# Editing a minibinder against exodeoxyribonuclease V subunit alpha

The binder covers an exposed β-strand, a neighbouring helical patch and nearby loops on the alpha subunit of exodeoxyribonuclease V from Gammaproteobacteria. All structures and binding effects described here are computed, and none has been measured.

Target sequence: MALTRRISVISGGPGTGKTTTVAKLLAALIQMADGERCRIRLAAPTGKAAARLTESLGKALRQLPLSDEQKKRIPEDASTLHRLLGAQPGSQRLRHHAGNPLHLDVLVVDEASMIDLPMMSRLIDALPDHARVIFLGDR

Starting binder, 89 residues: DEEEIEEFFEEAVELLEEAAEEGLDDSKVVAKLFATFMKIFKKFSKLVDEEDDEAIAKFFQKMTPIFKKLFKKNGIHNIDVTFVFVENQ

Here is the predicted structure of the unmutated complex.
Amino acid sequence: MALTRRISVISGGPGTGKTTTVAKLLAALIQMADGERCRIRLAAPTGKAAARLTESLGKALRQLPLSDEQKKRIPEDASTLHRLLGAQPGSQRLRHHAGNPLHLDVLVVDEASMIDLPMMSRLIDALPDHARVIFLGDR
Amino acid sequence: DEEEIEEFFEEAVELLEEAAEEGLDDSKVVAKLFATFMKIFKKFSKLVDEEDDEAIAKFFQKMTPIFKKLFKKNGIHNIDVTFVFVENQ
Repeated sequence: MALTRRISVISGGPGTGKTTTVAKLLAALIQMADGERCRIRLAAPTGKAAARLTESLGKALRQLPLSDEQKKRIPEDASTLHRLLGAQPGSQRLRHHAGNPLHLDVLVVDEASMIDLPMMSRLIDALPDHARVIFLGDR
Repeated sequence: DEEEIEEFFEEAVELLEEAAEEGLDDSKVVAKLFATFMKIFKKFSKLVDEEDDEAIAKFFQKMTPIFKKLFKKNGIHNIDVTFVFVENQ
């Protein structure tokens, strides 16, 4: 297998079922893990966007036919990208990078159009070899 | 206007190729390609009706093979990319 990291860019207008589509994809990934580890993280550029992502995606996921054990894989909160990568007060260094990758299997990032170039580069550097990233955006 | 759209994609490919060449390493190439994609998509949205979901979906469909080719051309073999636009059902 030559490809180890997978990036999906998913967009759609309001009310098009974008959130439901992502929820179905995540549910499928949880089911394919078949009880093995599947660490799902949610992130966005701002705390407000992160909170909205948690609410909308969590609601959609809980409506899908997942077992009680599978529902434990559903992320219960989200963070900003800066916090996800390990930003610390008073430091310009981020905790996560190629030498210390993120501890996750699946990452969903909402409002991807708002990510600046340096942050995007740092995020790509920090992805573990097997990670799947889903970037979400509106039109 | 189909000719205008075809010219747009030819220019878009050139912009993406230039952006990829500016990257110093794989992560910077990928980041520059996504940043350039966002600029190109914004321009495409002005070229067509923002509510023309069919045109936007075709734009996303065309980006997938373009990015895959650019990744291969630039030696990026451990990242795969897919673009999806969700239309009204």

The binder's strand pairs, backbone to backbone, with the target's strand from Arg5 to Ser11. Its second helix lies against the target's Ser113, Leu117, Met120, Ser121, Ile124 and Asp125, and reaches Arg139 in a target loop. Every edit is to the binder, and each design is made from and compared with the running best.

## 1. V30M, F41Y, E51D and F85T

In the second helix, Val30 touches target Ile124 and Phe41 touches target Arg139. Loop residue Glu51 grazes that arginine, while strand residue Phe85 covers target Ser11, Gly12 and Arg139. What happens when all four change?

Prediction: The design ranks far worse and is dropped. Met30 still meets Ile124, Tyr41 hydrogen-bonds to target Ser11 and the Asp138 backbone, and Asp51 touches target Pro14. Thr85 only brushes Ser11. Lost aromatic packing may outweigh the new bonds, but no single edit can be blamed.

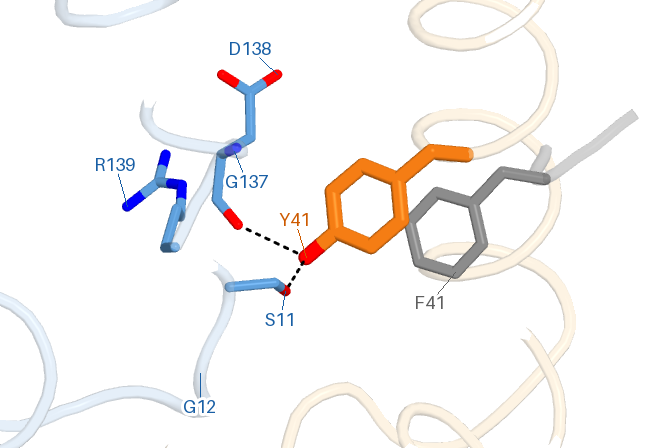
F41Y beside target Ser11, Asp138 and Arg139, with the old side chain gray, the new one orange and target residues blue. Each close-up shows one of several predicted models, with close polar atoms joined by dashes; the text goes by what most predictions agree on, which may be fewer bonds.

## 2. S27A, I56F, N78T and V84I

Ser27, in the second helix, touches target Ile124 and hydrogen-bonds to Asp125; Ile56, in the third, grazes target Arg139. Loop residue Asn78 bonds to target Arg5, and strand residue Val84 pairs with target Val9 and Ser11. How does this set fare?

Prediction: By the model, it is more likely to bind, and it becomes the running best with all four edits. Ala27 keeps its packing without the hydrogen bond, Phe56 has no consistent contact, and Thr78 preserves the bonds to Arg5. Ile84 keeps the pairing and reaches target Ile10. That extra hydrophobic contact may help, though the edits are not tested separately.

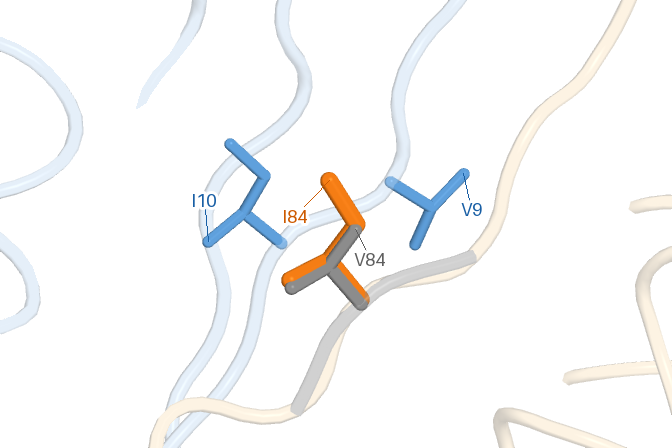
V84I with target Val9 and Ile10.

## 3. F60I

Phe60, in the third helix, rests against target Ser11. What does isoleucine do here?

Prediction: Binding is much less likely, by the model, so Phe60 stays. Ile60 makes no lasting target contact. It is probably too short to replace the ring, and its β-branching also suits a helix less well.

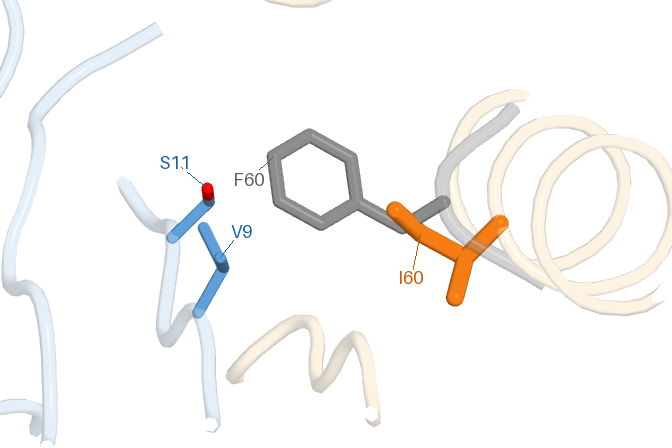
F60I near target Val9 and Ser11.

## 4. N88H

Asn88, in the binder's tail, touches target Thr16. Does histidine change the picture?

Prediction: The design ranks about the same and is not kept. His88 holds the contact and adds a hydrogen bond to the backbone of target Pro14. Such a bond at a chain end may do little more than replace one to water.

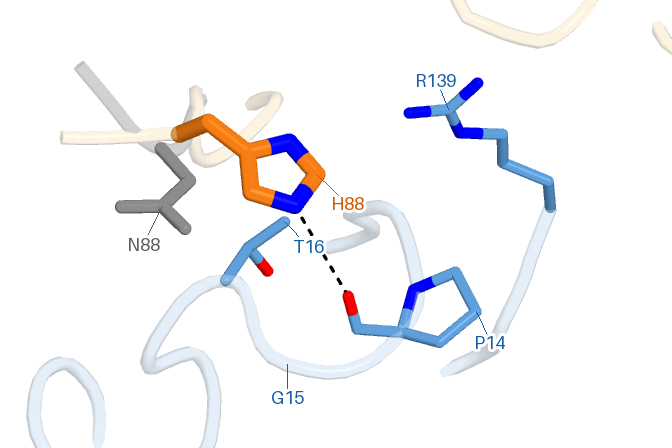
N88H beside target Pro14, Gly15 and Thr16.

## 5. M38G, S45Y, F60L and D80Q

In the second helix, Met38 touches target Ser113 and Ser45 grazes target Arg139. Phe60 meets target Ser11, and Asp80 pairs its backbone with target Arg5 and Ile7. What follows from replacing them together?

Prediction: The design ranks far worse and is discarded. The model cannot place it reliably on the target, so its contacts are unknown. Glycine removes packing and tends to weaken helices, making M38G one suspect among the four.

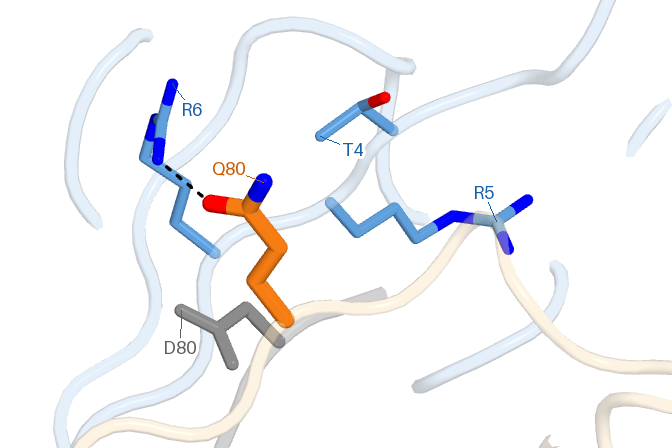
D80Q with target Thr4, Arg5 and Arg6.

## 6. A31E, I79V, F83Y and N88F

Ala31, in the second helix, sits against target Met120 and Ser121. Along the strand, Ile79 touches target Arg5 and Ile7, and Phe83 touches target Val9; Asn88 meets target Thr16. How does the model respond?

Prediction: It finds this design much less likely to bind, with no dependable binding position, and the running best stands. A charge in alanine's small space or a hydroxyl near Val9 could be costly, but their effects cannot be separated.

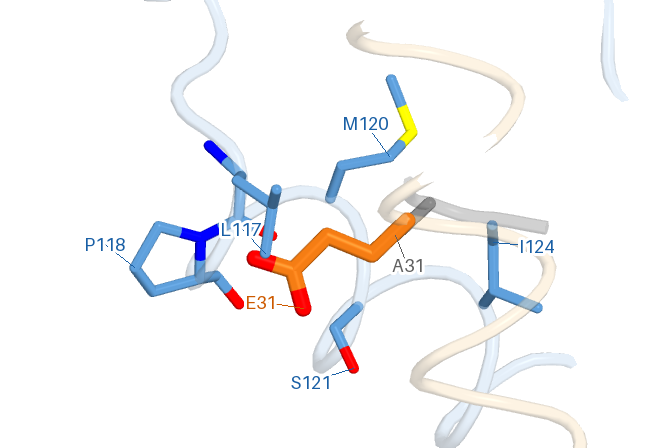
A31E laid onto the earlier design's pose, near target Leu117, Met120, Ser121 and Ile124.

## 7. N88S

Asn88 lies against target Thr16. What about a smaller polar side chain?

Prediction: The ranking is essentially unchanged, and Asn88 remains. Ser88 hardly reaches Thr16, suggesting that this contact contributes little.

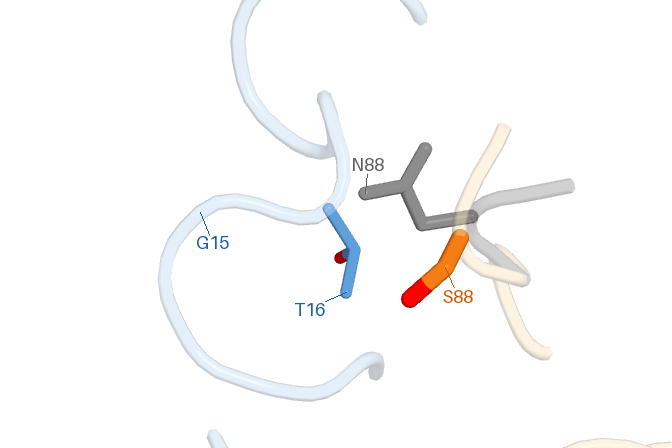
N88S near target Gly15 and Thr16.

## 8. F60L

Phe60 contacts target Ser11. How does leucine compare?

Prediction: The design ranks worse and is set aside. Leu60 only skims Ser11. Elsewhere, binder Glu50, Asp53 and Phe85 gain contacts with target Arg139, while Phe34 loses target Ile124 and Asn88 loses target Thr16. Leucine costs less than isoleucine, but neither seems to fill the ring's space.

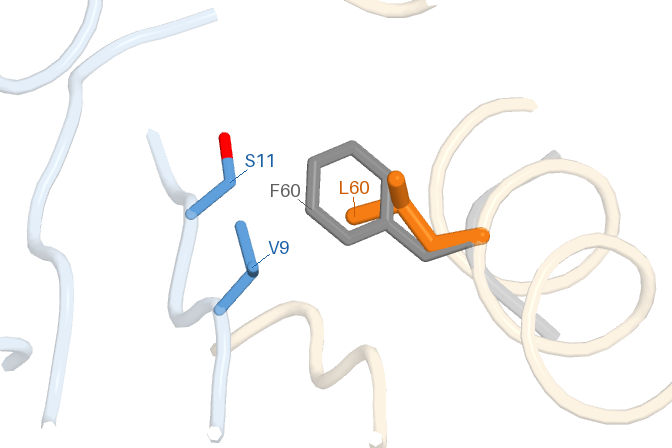
F60L with target Val9 and Ser11.

## 9. M38F

Met38 reaches from the second helix to target Ser113. What does an aromatic ring do there?

Prediction: This design is more likely to bind, by the model, and takes over as the running best. Phe38 spans target Val9, Ala112 and Ser113. Binder Phe37 also gains target Val9 and Phe41 gains target Ser11 and Asp138, although Phe34 loses target Ile124. The broad ring probably fills the space between the target's strand and helical patch better than methionine.

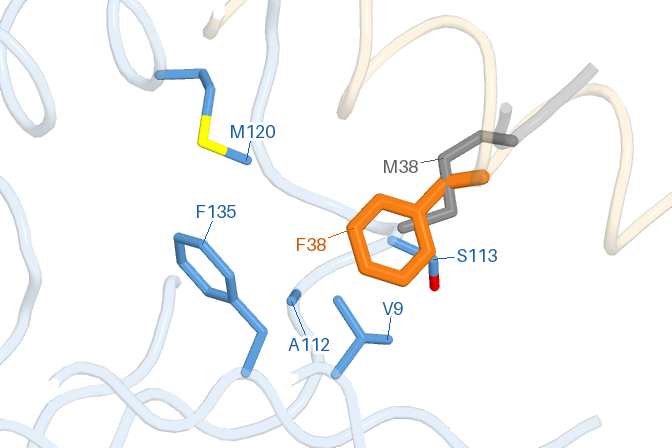
M38F among target Val9, Ala112, Ser113, Met120 and Phe135.

## 10. E6K, K32R, F56Y and N88H

Glu6, in the first helix, has no regular target contact. Lys32, in the second, touches target Leu117; Phe56 now touches target Arg139, and Asn88 meets target Thr16. What is the combined effect?

Prediction: The design ranks level with the running best and is not adopted. Lys6 stays clear of the target, Arg32 and Tyr56 keep the old contacts, and His88 again bonds to the target's Pro14 backbone. Binder Phe60 loses a contact with target Val9. The similar replacements at 32 and 56 probably do much the same jobs.

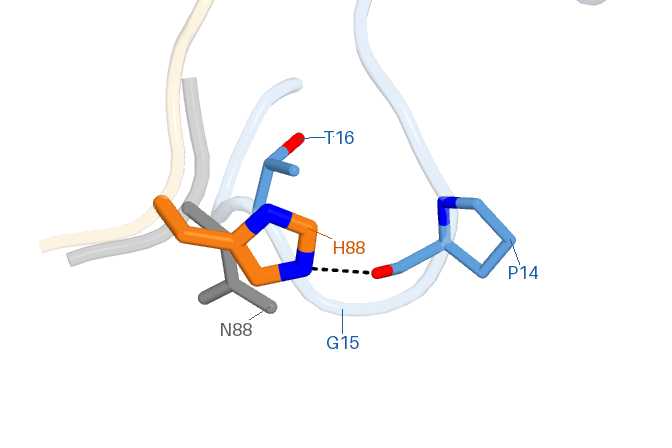
N88H with target Pro14, Gly15 and Thr16.

## 11. A27S, A35G, F38Y and F56Y

Along the second helix, Ala27 touches target Ile124 and Asp125, Ala35 grazes target Leu117, and Phe38 covers target Val9, Ala112 and Ser113. Phe56 meets target Arg139. How do three hydroxyls and a glycine fare?

Prediction: By the model, binding is about as likely as before, so nothing carries forward. Ser27 hydrogen-bonds to target Ser121 and Asp125, and Tyr56 keeps Arg139. Gly35 loses touch, Tyr38 no longer meets Val9, and binder Lys32 and Phe41 shed contacts. Polar gains may offset packing losses.

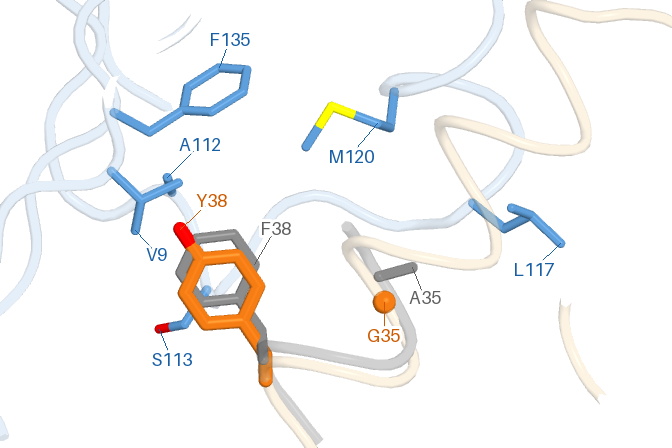
F38Y and A35G near target Val9, Ala112, Ser113 and Leu117.

## 12. K42E

Lys42, in the second helix, has no consistent target partner. Does reversing its charge matter?

Prediction: The ranking barely moves, and Lys42 stays. Glu42 also makes no lasting contact, so the position probably faces solvent.

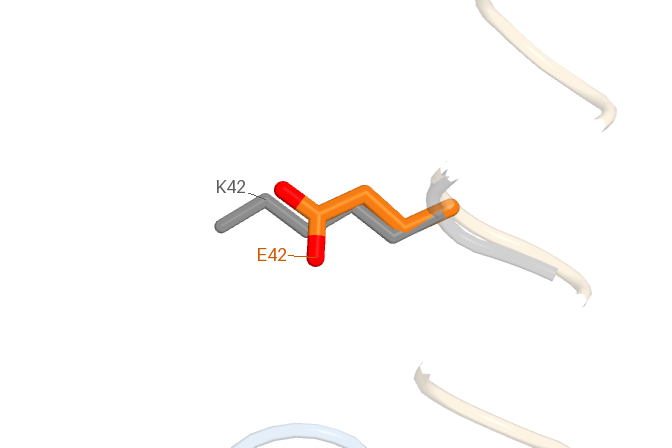
K42E, with no target residue close enough to be drawn.

## 13. F41L

Phe41 lies against target Ser11, Asp138 and Arg139. What happens with leucine?

Prediction: The design ranks about the same and is not kept. Leu41 merely brushes Asp138, and binder Phe60 loses target Val9. The contacts do not explain why so little changes.

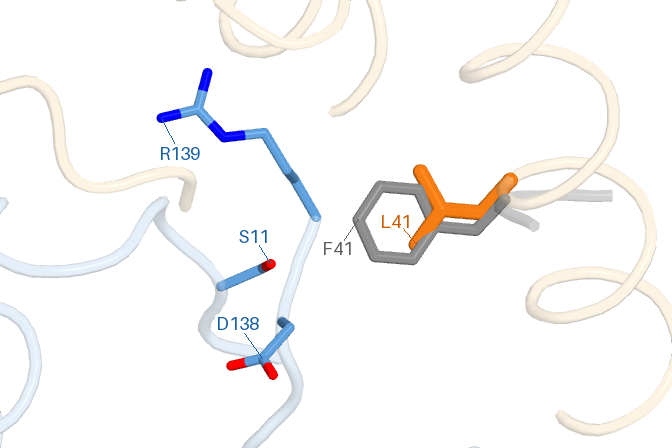
F41L beside target Ser11, Asp138 and Arg139.

## 14. A31W

Ala31 faces target Met120 and Ser121. What does tryptophan do in its place?

Prediction: The model rates binding far less likely, and Ala31 is retained. Trp31 keeps both contacts, adds target Leu117 and hydrogen-bonds to Ser121. However, binder Ala27 loses target Asp125 and Lys32 loses Leu117, which Ala35 now touches. The bulky ring probably disturbs the close fit of the helices.

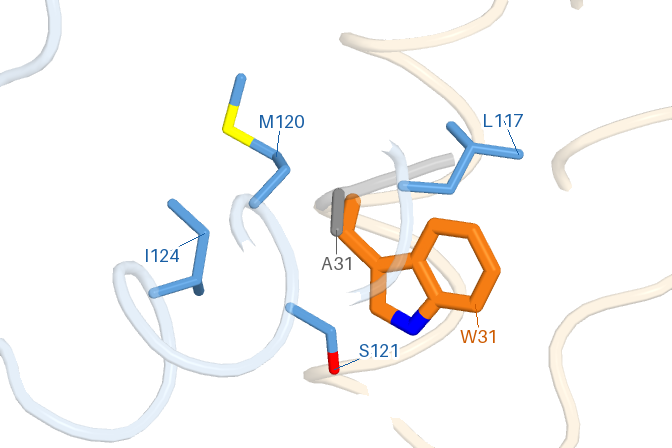
A31W against target Leu117, Met120, Ser121 and Ile124.

## 15. F38W

Phe38 sits on target Val9, Ala112 and Ser113. What does tryptophan do here?

Prediction: The design ranks better and becomes the running best. Trp38 keeps those contacts and extends to target Gly137. Binder Ser45 gains target Arg139, Thr78 adds a bond to target Arg5, and Val81 meets target Ile7. Binder Asp53 loses its salt bridge to Arg139, Phe85 leaves that arginine, and Phe60 loses Val9. The larger ring appears to fill the available space more completely.

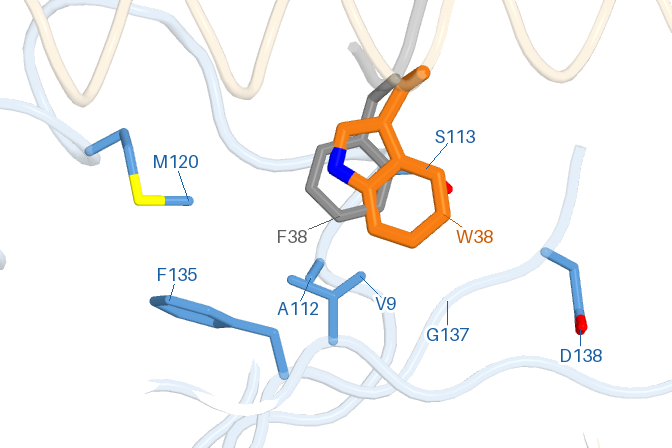
F38W among target Val9, Ala112, Ser113, Phe135 and Gly137.

## 16. E87T

Glu87, in the tail, has no settled target contact. Does threonine make a difference?

Prediction: The design ties with the running best and is not adopted. Thr87 grazes target Thr16, and binder Asn88 gains contact with it. Again, touching Thr16 seems to count for little.

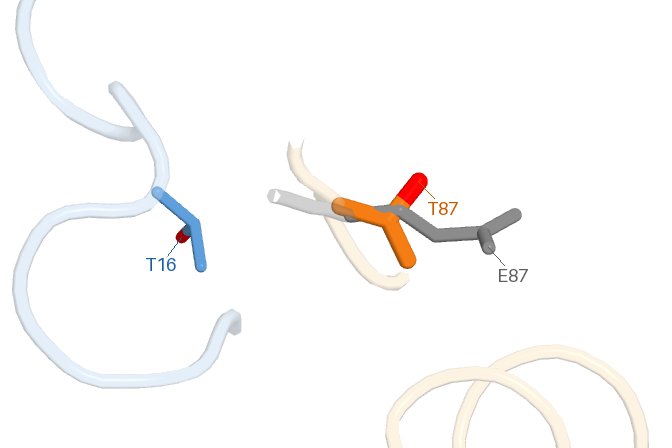
E87T near target Thr16.

## The overall best

Design 15 is the overall best, carrying S27A, M38W, I56F, N78T and V84I. It ranks far better than the start, and the model is confident in its interface.

Final binder: DEEEIEEFFEEAVELLEEAAEEGLDDAKVVAKLFATFWKIFKKFSKLVDEEDDEAFAKFFQKMTPIFKKLFKKNGIHTIDVTFIFVENQ

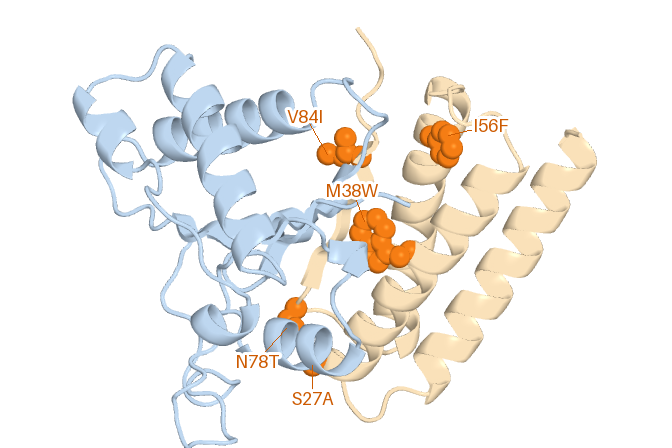
The final complex, with the target pale blue, the binder pale orange and side chains that differ from the start as orange spheres.

## What this target wants

The predictions favor a binder strand that pairs with target Arg5 to Ser11 through positions 78, 80, 82, 84 and 86. In the best design, hydrophobic Ile79, Val81, Phe83, Ile84 and Phe85 cover that stretch, though none is tested alone. Binder Val30, Phe34 and Phe37 add packing on target Ile124, Ile7 and Val9.

The clearest preferences concern side-chain size. Binder position 38 favors a large aromatic over target Val9, Ala112 and Ser113, with tryptophan ahead of phenylalanine and phenylalanine ahead of methionine. Position 60 favors phenylalanine against target Ser11. Position 31 appears to need a small residue against target Met120 and Ser121.

The predictions argue against bulk at 31 and aliphatic replacements at 60. Glycine at 38, charge at 31 and threonine at 85 are suspect, but appear only alongside other edits. Positions 42, 87 and 88 tolerate the single edits tried, as 41 tolerates leucine, and added hydrogen bonds do not by themselves ensure a better ranking.